The target was the ferredoxin component of the naphthalene 1,2-dioxygenase system from Gammaproteobacteria.

Target sequence: MSWIGVCDAEQVQEDFPYSGNIDGKEIGIYLIDGEYYALEDVCPHAYALLSQGFVEDGKVECPLHEAVFDVKTGQCLHGPGGRNLNRYPVRVYDNQIQITFIEENVA

Starting antibody Fv, numbered sequentially along its heavy and light chains: VH: QVQLVQSGAEVKKPGASVKVSCKASGYTFTDYNMHWVRQAPGQGLEWMGYIKISRGRTKYAQNFQDRVTMTRDTSISTAYMELSRLRSDDTAVYYCARSFEGDPRLVMPYWGQGTTVTVSS VL: DIVMSQSPSSLSASVGDRVTITCKSSQSLYHSVFKGNSLAWYQQKPGKSPKLLIYWADKLESGVPDRFSGSGSGTDFTLTISSLQPEDFATYYCQQFRSYATFGQGTKLEIK

Co-folded model of the target and the binder:
Amino acid sequence: MSWIGVCDAEQVQEDFPYSGNIDGKEIGIYLIDGEYYALEDVCPHAYALLSQGFVEDGKVECPLHEAVFDVKTGQCLHGPGGRNLNRYPVRVYDNQIQITFIEENVA
Amino acid sequence: QVQLVQSGAEVKKPGASVKVSCKASGYTFTDYNMHWVRQAPGQGLEWMGYIKISRGRTKYAQNFQDRVTMTRDTSISTAYMELSRLRSDDTAVYYCARSFEGDPRLVMPYWGQGTTVTVSS
Amino acid sequence: DIVMSQSPSSLSASVGDRVTITCKSSQSLYHSVFKGNSLAWYQQKPGKSPKLLIYWADKLESGVPDRFSGSGSGTDFTLTISSLQPEDFATYYCQQFRSYATFGQGTKLEIK
Repeated sequence: MSWIGVCDAEQVQEDFPYSGNIDGKEIGIYLIDGEYYALEDVCPHAYALLSQGFVEDGKVECPLHEAVFDVKTGQCLHGPGGRNLNRYPVRVYDNQIQITFIEENVA
Repeated sequence: QVQLVQSGAEVKKPGASVKVSCKASGYTFTDYNMHWVRQAPGQGLEWMGYIKISRGRTKYAQNFQDRVTMTRDTSISTAYMELSRLRSDDTAVYYCARSFEGDPRLVMPYWGQGTTVTVSS
Repeated sequence: DIVMSQSPSSLSASVGDRVTITCKSSQSLYHSVFKGNSLAWYQQKPGKSPKLLIYWADKLESGVPDRFSGSGSGTDFTLTISSLQPEDFATYYCQQFRSYATFGQGTKLEIK
């Protein structure tokens, strides 16, 4: 399992996810209730970045369409016919957010 | 013809609030985002946030998260920005700016004339 | 937030000169889905609202003279005025739109 540095932990705030391209993948990093979560950032049906959308109550709403996803699980909660989001293991090491591309299955 | 007409200049004391209006015309108001950007005297542009007019959803810049409220009234095609707990360093020109409809929706091709807000101690 | 740094802070040039202004971002502005760089350039004349010149790093906004051009990718971007005109006296700002919006601090262009 190889950990890849993404950003400083301070770059991720409760209402301000980090958005970046990491090794060719669009990744969003969220802070929810003191814990970090990493999700694919491209909305499955709209090609918008979810991290630019609206985060509230542990959910993110797509800024272009009204798809809503649970940030902790990647589960699609609402919206036109979208799949669940891929999520990635995340940790903080030396004040750096790190992820690995071994995807976690949605429960 | 797209027009954004802002409310007039304001003079406020520290601790007060200000609410600036931006009346839109010449387009379908609900199809676009409205941004708010300020510029202190002799300084650069500072993005404050935006409102998605159709549903009233908002995203605020970190520095303003706890003091700014953006709203709109679609019946009169008007957006509002309210900044509370004013400080002297909030003295600036405040602009509303309309986005593109699609991507890139965080880019601002149309701007209001600006509203000068002076906060004097 | 993505930090935007412009250089120079100010410059003077003569009519007809080629002028370049640079903008650097604290992270890549490339968007793999749209295959473009999330950067815009604005012009602001004294007492006026900003005017959009360029978006997606190199797309000229309607009505903007073609002596203006944008280039660059990733973290390094350039606005070029190929033959400076008297009406180009202004302050120029870059703005990233990769993650919300942030502006560079501005570059004041003075015409000799």

All structures and binding effects described here are computed predictions, not experimental findings.

## Mutant 1: light p.Gln27Leu

According to the structural model, light p.Gln27Leu decreased binding relative to the starting design. In CDR-L1, Gln27 had hydrogen-bonded to the backbone of target Ser19. A leucine side chain cannot make that bond, which may explain the drop, though the mutant could not be placed reliably on the target.

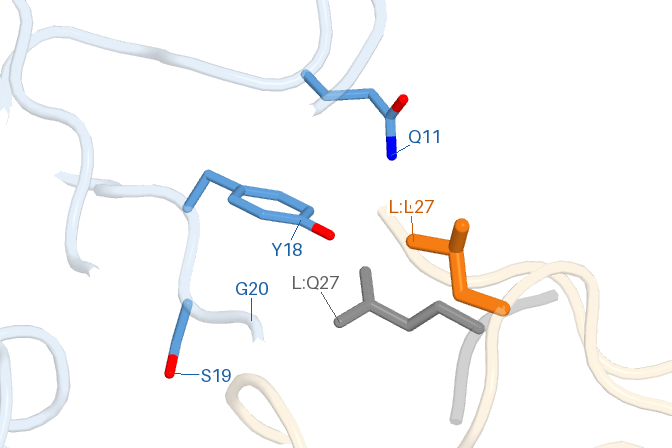
Light p.Gln27Leu, with the old side chain in gray, the new one in orange, and target Gln11, Tyr18, Ser19 and Gly20 in blue. The close-ups each come from a single predicted structure, whose polar contacts are dashed; the discussion ignores those that don't recur across predictions.

## Mutant 2: heavy p.Tyr50Leu and light p.Tyr30Arg

The variant combining heavy p.Tyr50Leu and light p.Tyr30Arg showed poorer predicted binding. Heavy Tyr50 in CDR-H2 had rested against target Phe54, while light Tyr30 in CDR-L1 only grazed target Glu26. Losing the aromatic pairing was a plausible cost, but the new geometry was uncertain and neither edit was tested alone.

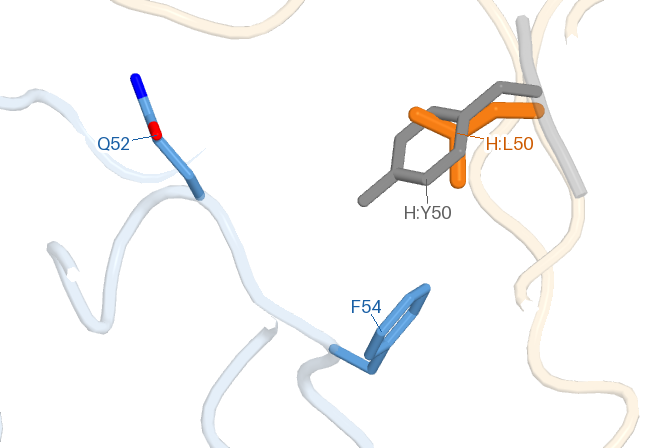
Heavy p.Tyr50Leu beside target Gln52 and Phe54.

## Mutant 3: light p.Arg98Gln

The light p.Arg98Gln mutant looked like a step backward in the predictions. Arg98 in CDR-L3 had formed a salt bridge with target Glu26, hydrogen-bonded to target Ser19 and lain against target Gly20, while its backbone bonded to target Gln52. No dependable pose emerged, but neutral glutamine could not have kept the salt bridge.

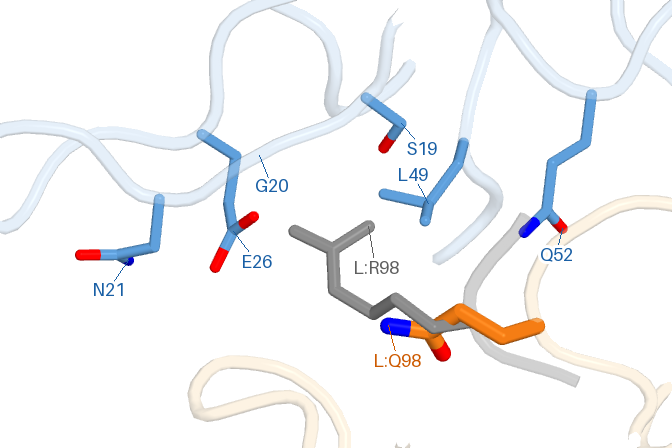
Light p.Arg98Gln near target Ser19, Gly20, Glu26 and Gln52.

## Mutant 4: light p.Tyr30Lys

Light p.Tyr30Lys was flagged for lower predicted affinity. Tyr30 had only brushed target Glu26, and the lysine version gave no trustworthy pose, so the contacts did not explain why it fell short.

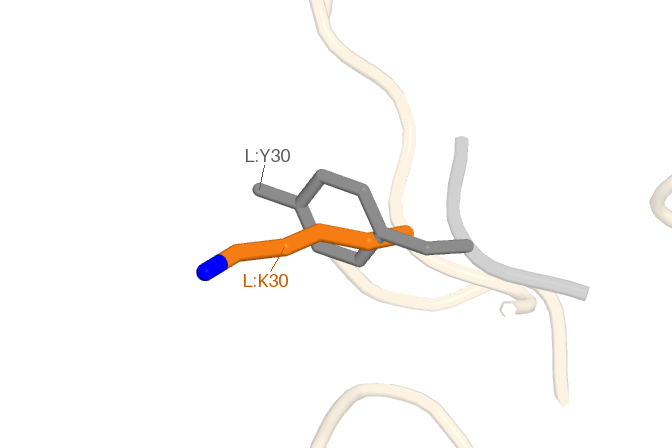
Light p.Tyr30Lys, with no target residue close enough to be drawn.

## Mutant 5: light p.Ser32Arg

With light p.Ser32Arg in place, predicted binding fell sharply. Ser32 in CDR-L1 had hydrogen-bonded to target Asn21 and Glu26, gripping the latter through its backbone too. Arginine may have been too bulky for this close polar fit despite its complementary charge, although the mutant's placement was too uncertain to tell. The starting design remained the running best.

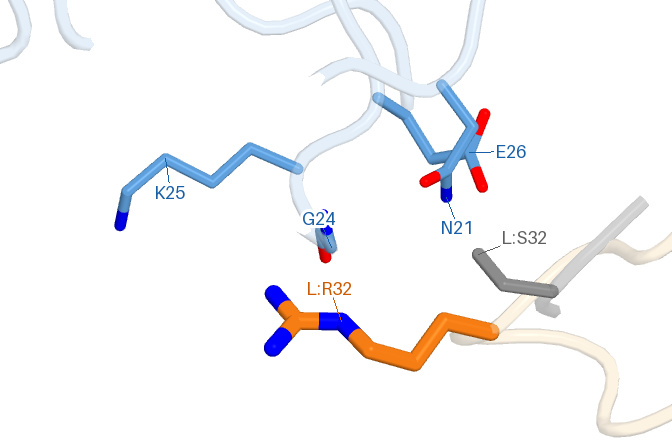
Light p.Ser32Arg with target Asn21, Gly24, Lys25 and Glu26.

## Mutant 6: heavy p.Arg105Ile

Owing to heavy p.Arg105Ile, the modelled complex strengthened, and this mutant became the running best. Arg105 in CDR-H3 had leaned on target Pro63, whereas isoleucine made no lasting contact. Hydrogen bonds to target Gln52 moved from light Phe97 and Arg98 to light Ser99 and Tyr100, and heavy Gln65 met target Phe16. Direct contacts did not explain the gain, but removing a charge beside a nonpolar patch may have helped.

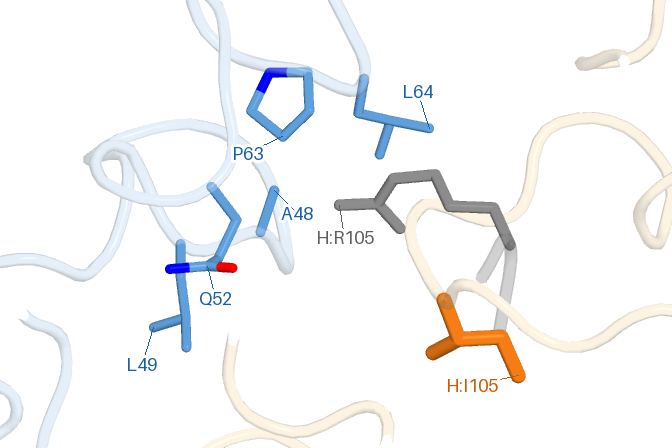
Heavy p.Arg105Ile near target Leu49, Gln52, Pro63 and Leu64.

## Mutant 7: heavy p.Arg55Tyr

According to the model, heavy p.Arg55Tyr left binding about the same, and it was not kept. Arg55 in CDR-H2 had formed salt bridges with target Glu61 and Glu66. Tyrosine preserved only the packing against Glu66, suggesting that those charge pairs contributed little overall.

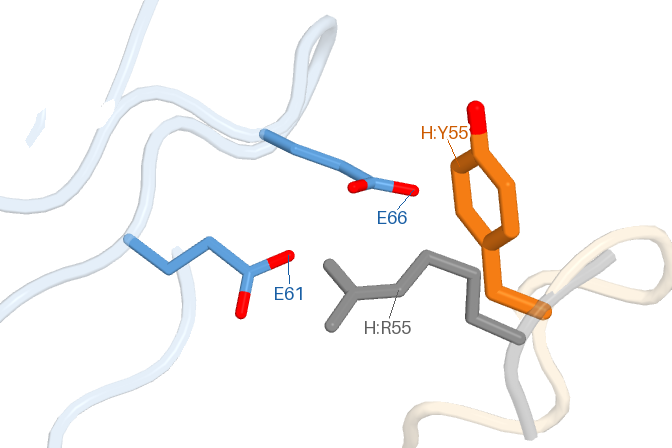
Heavy p.Arg55Tyr beside target Glu61 and Glu66.

## Mutant 8: light p.Ser99Asn

The light p.Ser99Asn variant showed poorer computed binding. At this CDR-L3 position, asparagine retained serine's hydrogen bond to target Gln52 and added one to the backbone of target Ser19. Meanwhile, heavy Gln65 lost touch with target Phe16. The extra bond apparently did not repay the cost of accommodating the larger side chain.

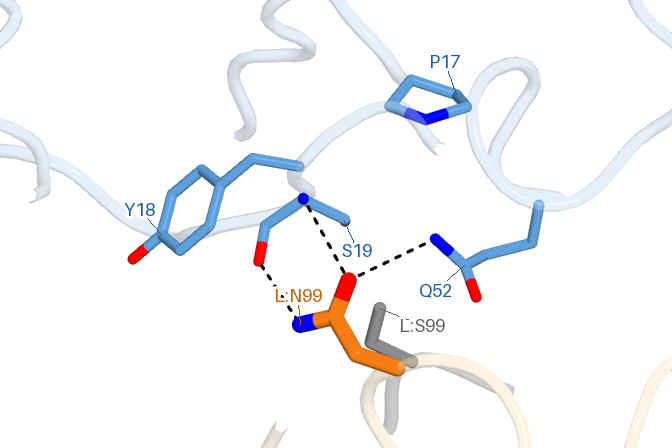
Light p.Ser99Asn with target Pro17, Tyr18, Ser19 and Gln52.

## Mutant 9: light p.Arg98Asn

Honestly, light p.Arg98Asn looked like a large step backward in the model. Arginine's contacts with target Ser19, Gly20 and Glu26 vanished, and asparagine made only a backbone hydrogen bond to target Gln52. Light Gln27 and Ser99 lost their hydrogen bonds to the target as well. Arginine's reach and charge probably steadied this whole region.

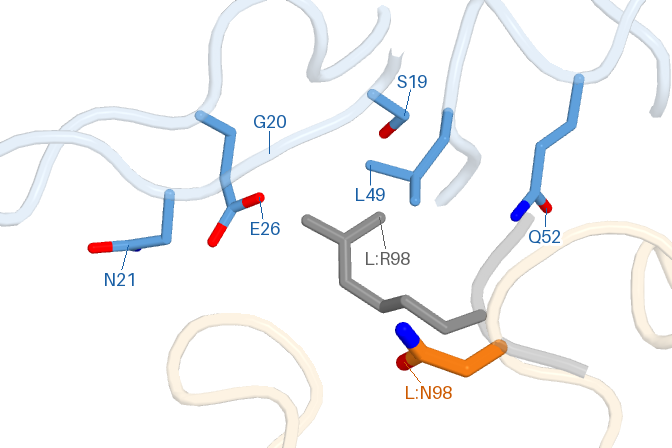
Light p.Arg98Asn near target Ser19, Gly20, Glu26 and Gln52.

## Mutant 10: light p.His31Ile

For light p.His31Ile, the affinity prediction pointed up, and the edit joined heavy Ile105 in the running best. Both the old and new CDR-L1 side chains sat against target Leu49, but nonpolar isoleucine was presumably the better partner for a leucine. Hydrogen bonds to target Gln52 shifted back to the backbones of light Phe97 and Arg98, and heavy Lys59 gained one to the backbone of target Ser51.

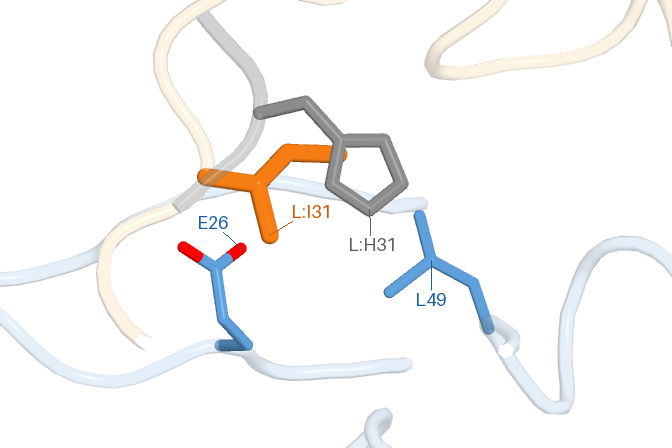
Light p.His31Ile beside target Glu26 and Leu49.

## Mutant 11: heavy p.Arg57His and light p.Phe97Tyr

With heavy p.Arg57His and light p.Phe97Tyr in place, predicted binding fell. In CDR-H2, histidine stayed against target Phe54 but traded arginine's salt bridges with target Glu56 and Glu61 for a hydrogen bond to Glu61. Heavy Lys52 picked up a bridge to that glutamate, while heavy Arg55 lost its bridge to target Glu66. Light Tyr97 in CDR-L3 kept the backbone bond to target Gln52. The lost charge pairs were a plausible cause, though the edits were not separated.

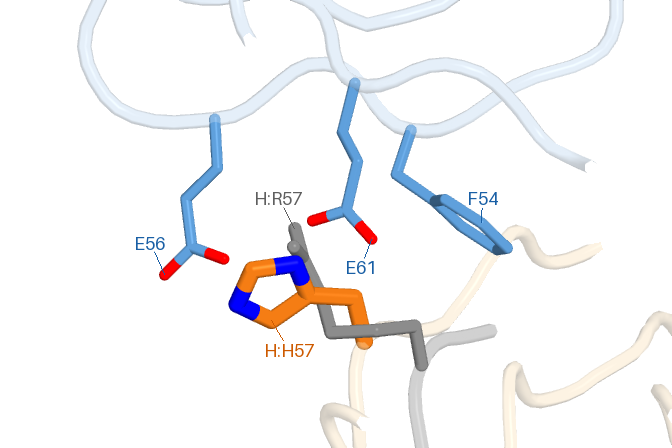
Heavy p.Arg57His with target Phe54, Glu56 and Glu61.

## Mutant 12: light p.Arg98Asn

Owing to light p.Arg98Asn, now made alongside light Ile31, the predicted complex weakened. The backbone bond to target Gln52 survived, but the contacts with target Ser19, Gly20 and Glu26 disappeared again. New packing by heavy Ile105 against target Gln52, and by light Ser99 against target Ser51, apparently could not compensate.

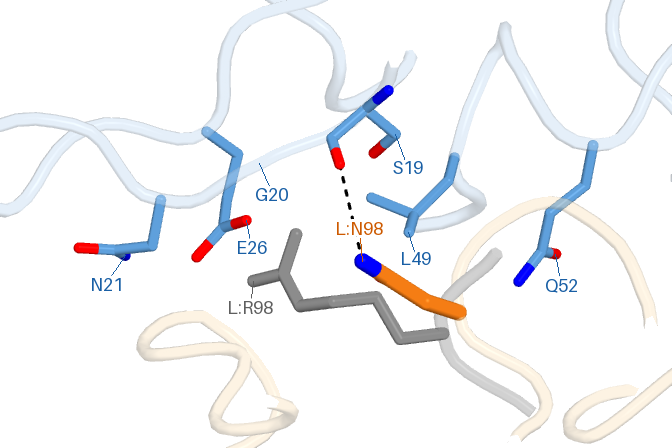
Light p.Arg98Asn among target Ser19, Gly20, Asn21, Glu26 and Gln52.

## Mutant 13: heavy p.Arg57Tyr and light p.Phe34Ser

According to the model, heavy p.Arg57Tyr together with light p.Phe34Ser decreased binding. Tyrosine lay against target Phe54 and Glu61 without arginine's salt bridges, and heavy Lys52 again paired with that glutamate. In CDR-L1, serine hardly reached target Tyr47, where phenylalanine had nestled. Either loss, electrostatic or aromatic, could have been responsible.

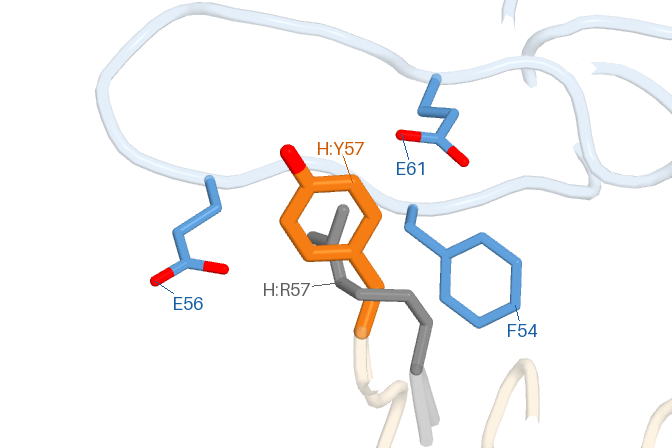
Heavy p.Arg57Tyr beside target Phe54, Glu56 and Glu61.

## Mutant 14: heavy p.Asn33Phe and light p.Tyr100Asn

The variant carrying heavy p.Asn33Phe and light p.Tyr100Asn showed better predicted binding, and both edits entered the running best. Heavy Asn33 in CDR-H1 had lacked a stable partner, whereas phenylalanine settled against target Pro63. Light position 100 in CDR-L3 gave up its contact with target Phe16. Elsewhere, heavy Lys59, heavy Gln62 and light Ser99 gained contacts with target Gln52, Gln13 and Ser51, respectively. Aromatic rings often pair well with proline, but neither edit could be credited alone.

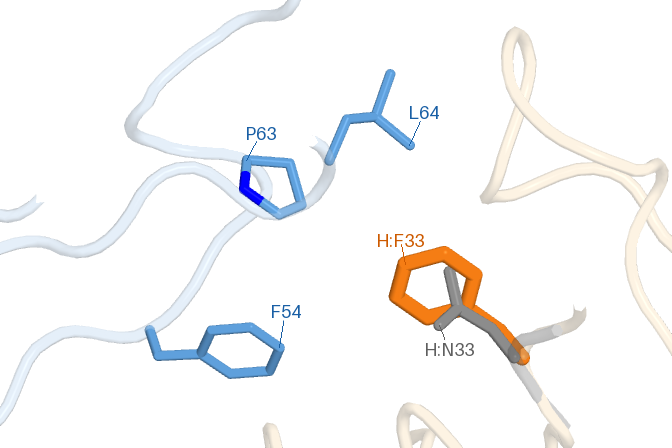
Heavy p.Asn33Phe near target Phe54, Pro63 and Leu64.

## Mutant 15: light p.Gln27Ile

The light p.Gln27Ile mutant looked like a setback in the predictions. Glutamine had rested against target Tyr18 and bonded to the backbone of target Ser19, while isoleucine only skimmed both. As with leucine earlier, the likely problem was a side chain unable to hydrogen-bond to this strand.

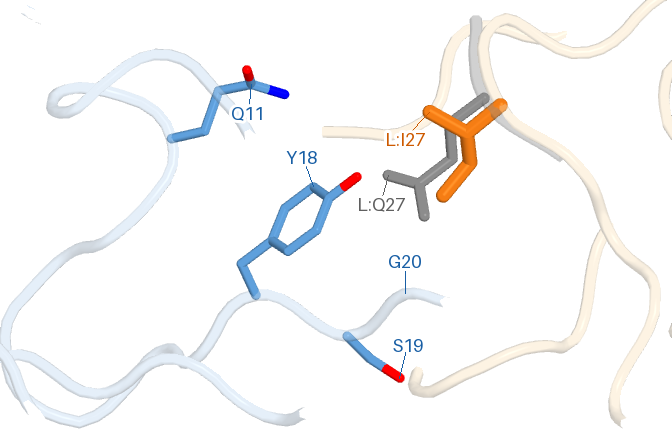
Light p.Gln27Ile with target Gln11, Tyr18, Ser19 and Gly20.

## Mutant 16: light p.Ser99Asn

For light p.Ser99Asn on the updated running best, predicted affinity came out roughly flat, and the edit was not kept. Asparagine exchanged serine's contact with target Ser51 for packing against target Ser19 and a hydrogen bond to the backbone of target Pro17. Light Phe97 also regained its backbone bond to target Gln52. The same edit had hurt in mutant 8, so its effect seemed to depend on its surroundings.

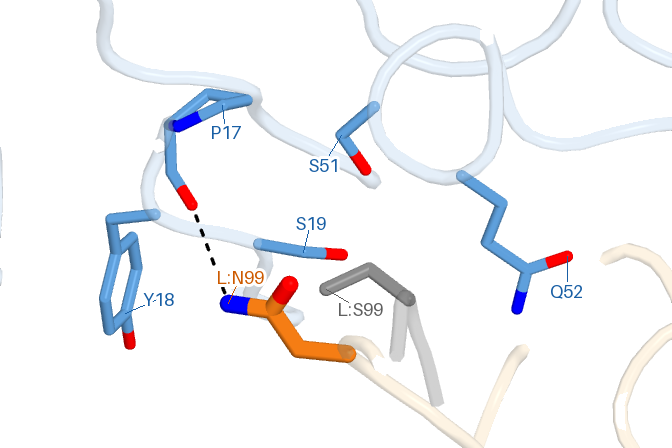
Light p.Ser99Asn near target Pro17, Ser19, Ser51 and Gln52.

## The overall best

Mutant 14 ranked best, with a confidently modelled interface and far better predicted binding than the start. It carried heavy p.Asn33Phe and p.Arg105Ile, plus light p.His31Ile and p.Tyr100Asn.

Final sequences: VH: QVQLVQSGAEVKKPGASVKVSCKASGYTFTDYFMHWVRQAPGQGLEWMGYIKISRGRTKYAQNFQDRVTMTRDTSISTAYMELSRLRSDDTAVYYCARSFEGDPILVMPYWGQGTTVTVSS VL: DIVMSQSPSSLSASVGDRVTITCKSSQSLYISVFKGNSLAWYQQKPGKSPKLLIYWADKLESGVPDRFSGSGSGTDFTLTISSLQPEDFATYYCQQFRSNATFGQGTKLEIK

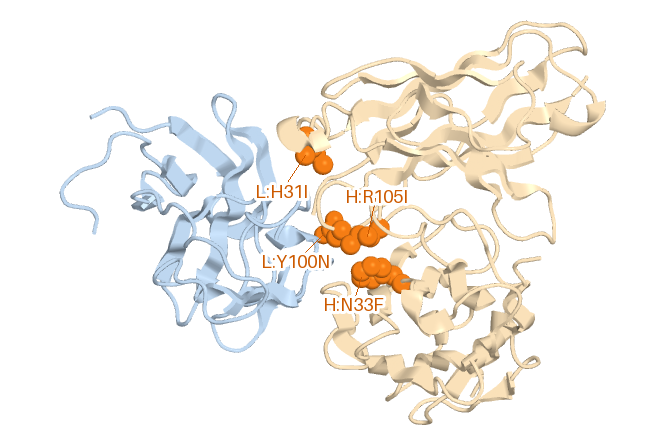
The whole final complex, with the target in pale blue, the binder in pale orange and side chains that differ from the start as orange spheres.

## What this target wants

The predictions favored specific polar partners for the target's strand residues from Tyr18 to Asn21 and at Glu26: a hydrogen-bonding glutamine at light 27, a small serine at light 32 and a long, positive arginine at light 98. Heavy Arg57 also seemed worth keeping opposite target Glu56 and Glu61, although it was only changed in paired edits. Heavy Arg55 could give way to tyrosine at little predicted cost.

Nonpolar surfaces favored nonpolar partners, with light Ile31 against target Leu49 and heavy Ile105, in the final model, against target Pro63 and Leu64. Paired edits gave more tentative support for aromatic rings at heavy 33, heavy 50 and light 34, facing target Pro63, Phe54 and Tyr47, respectively.

The predictions argued against aliphatic side chains at light 27, shorter neutral ones at light 98, and adding positive charge at light 30 or 32 simply because a target glutamate lay nearby.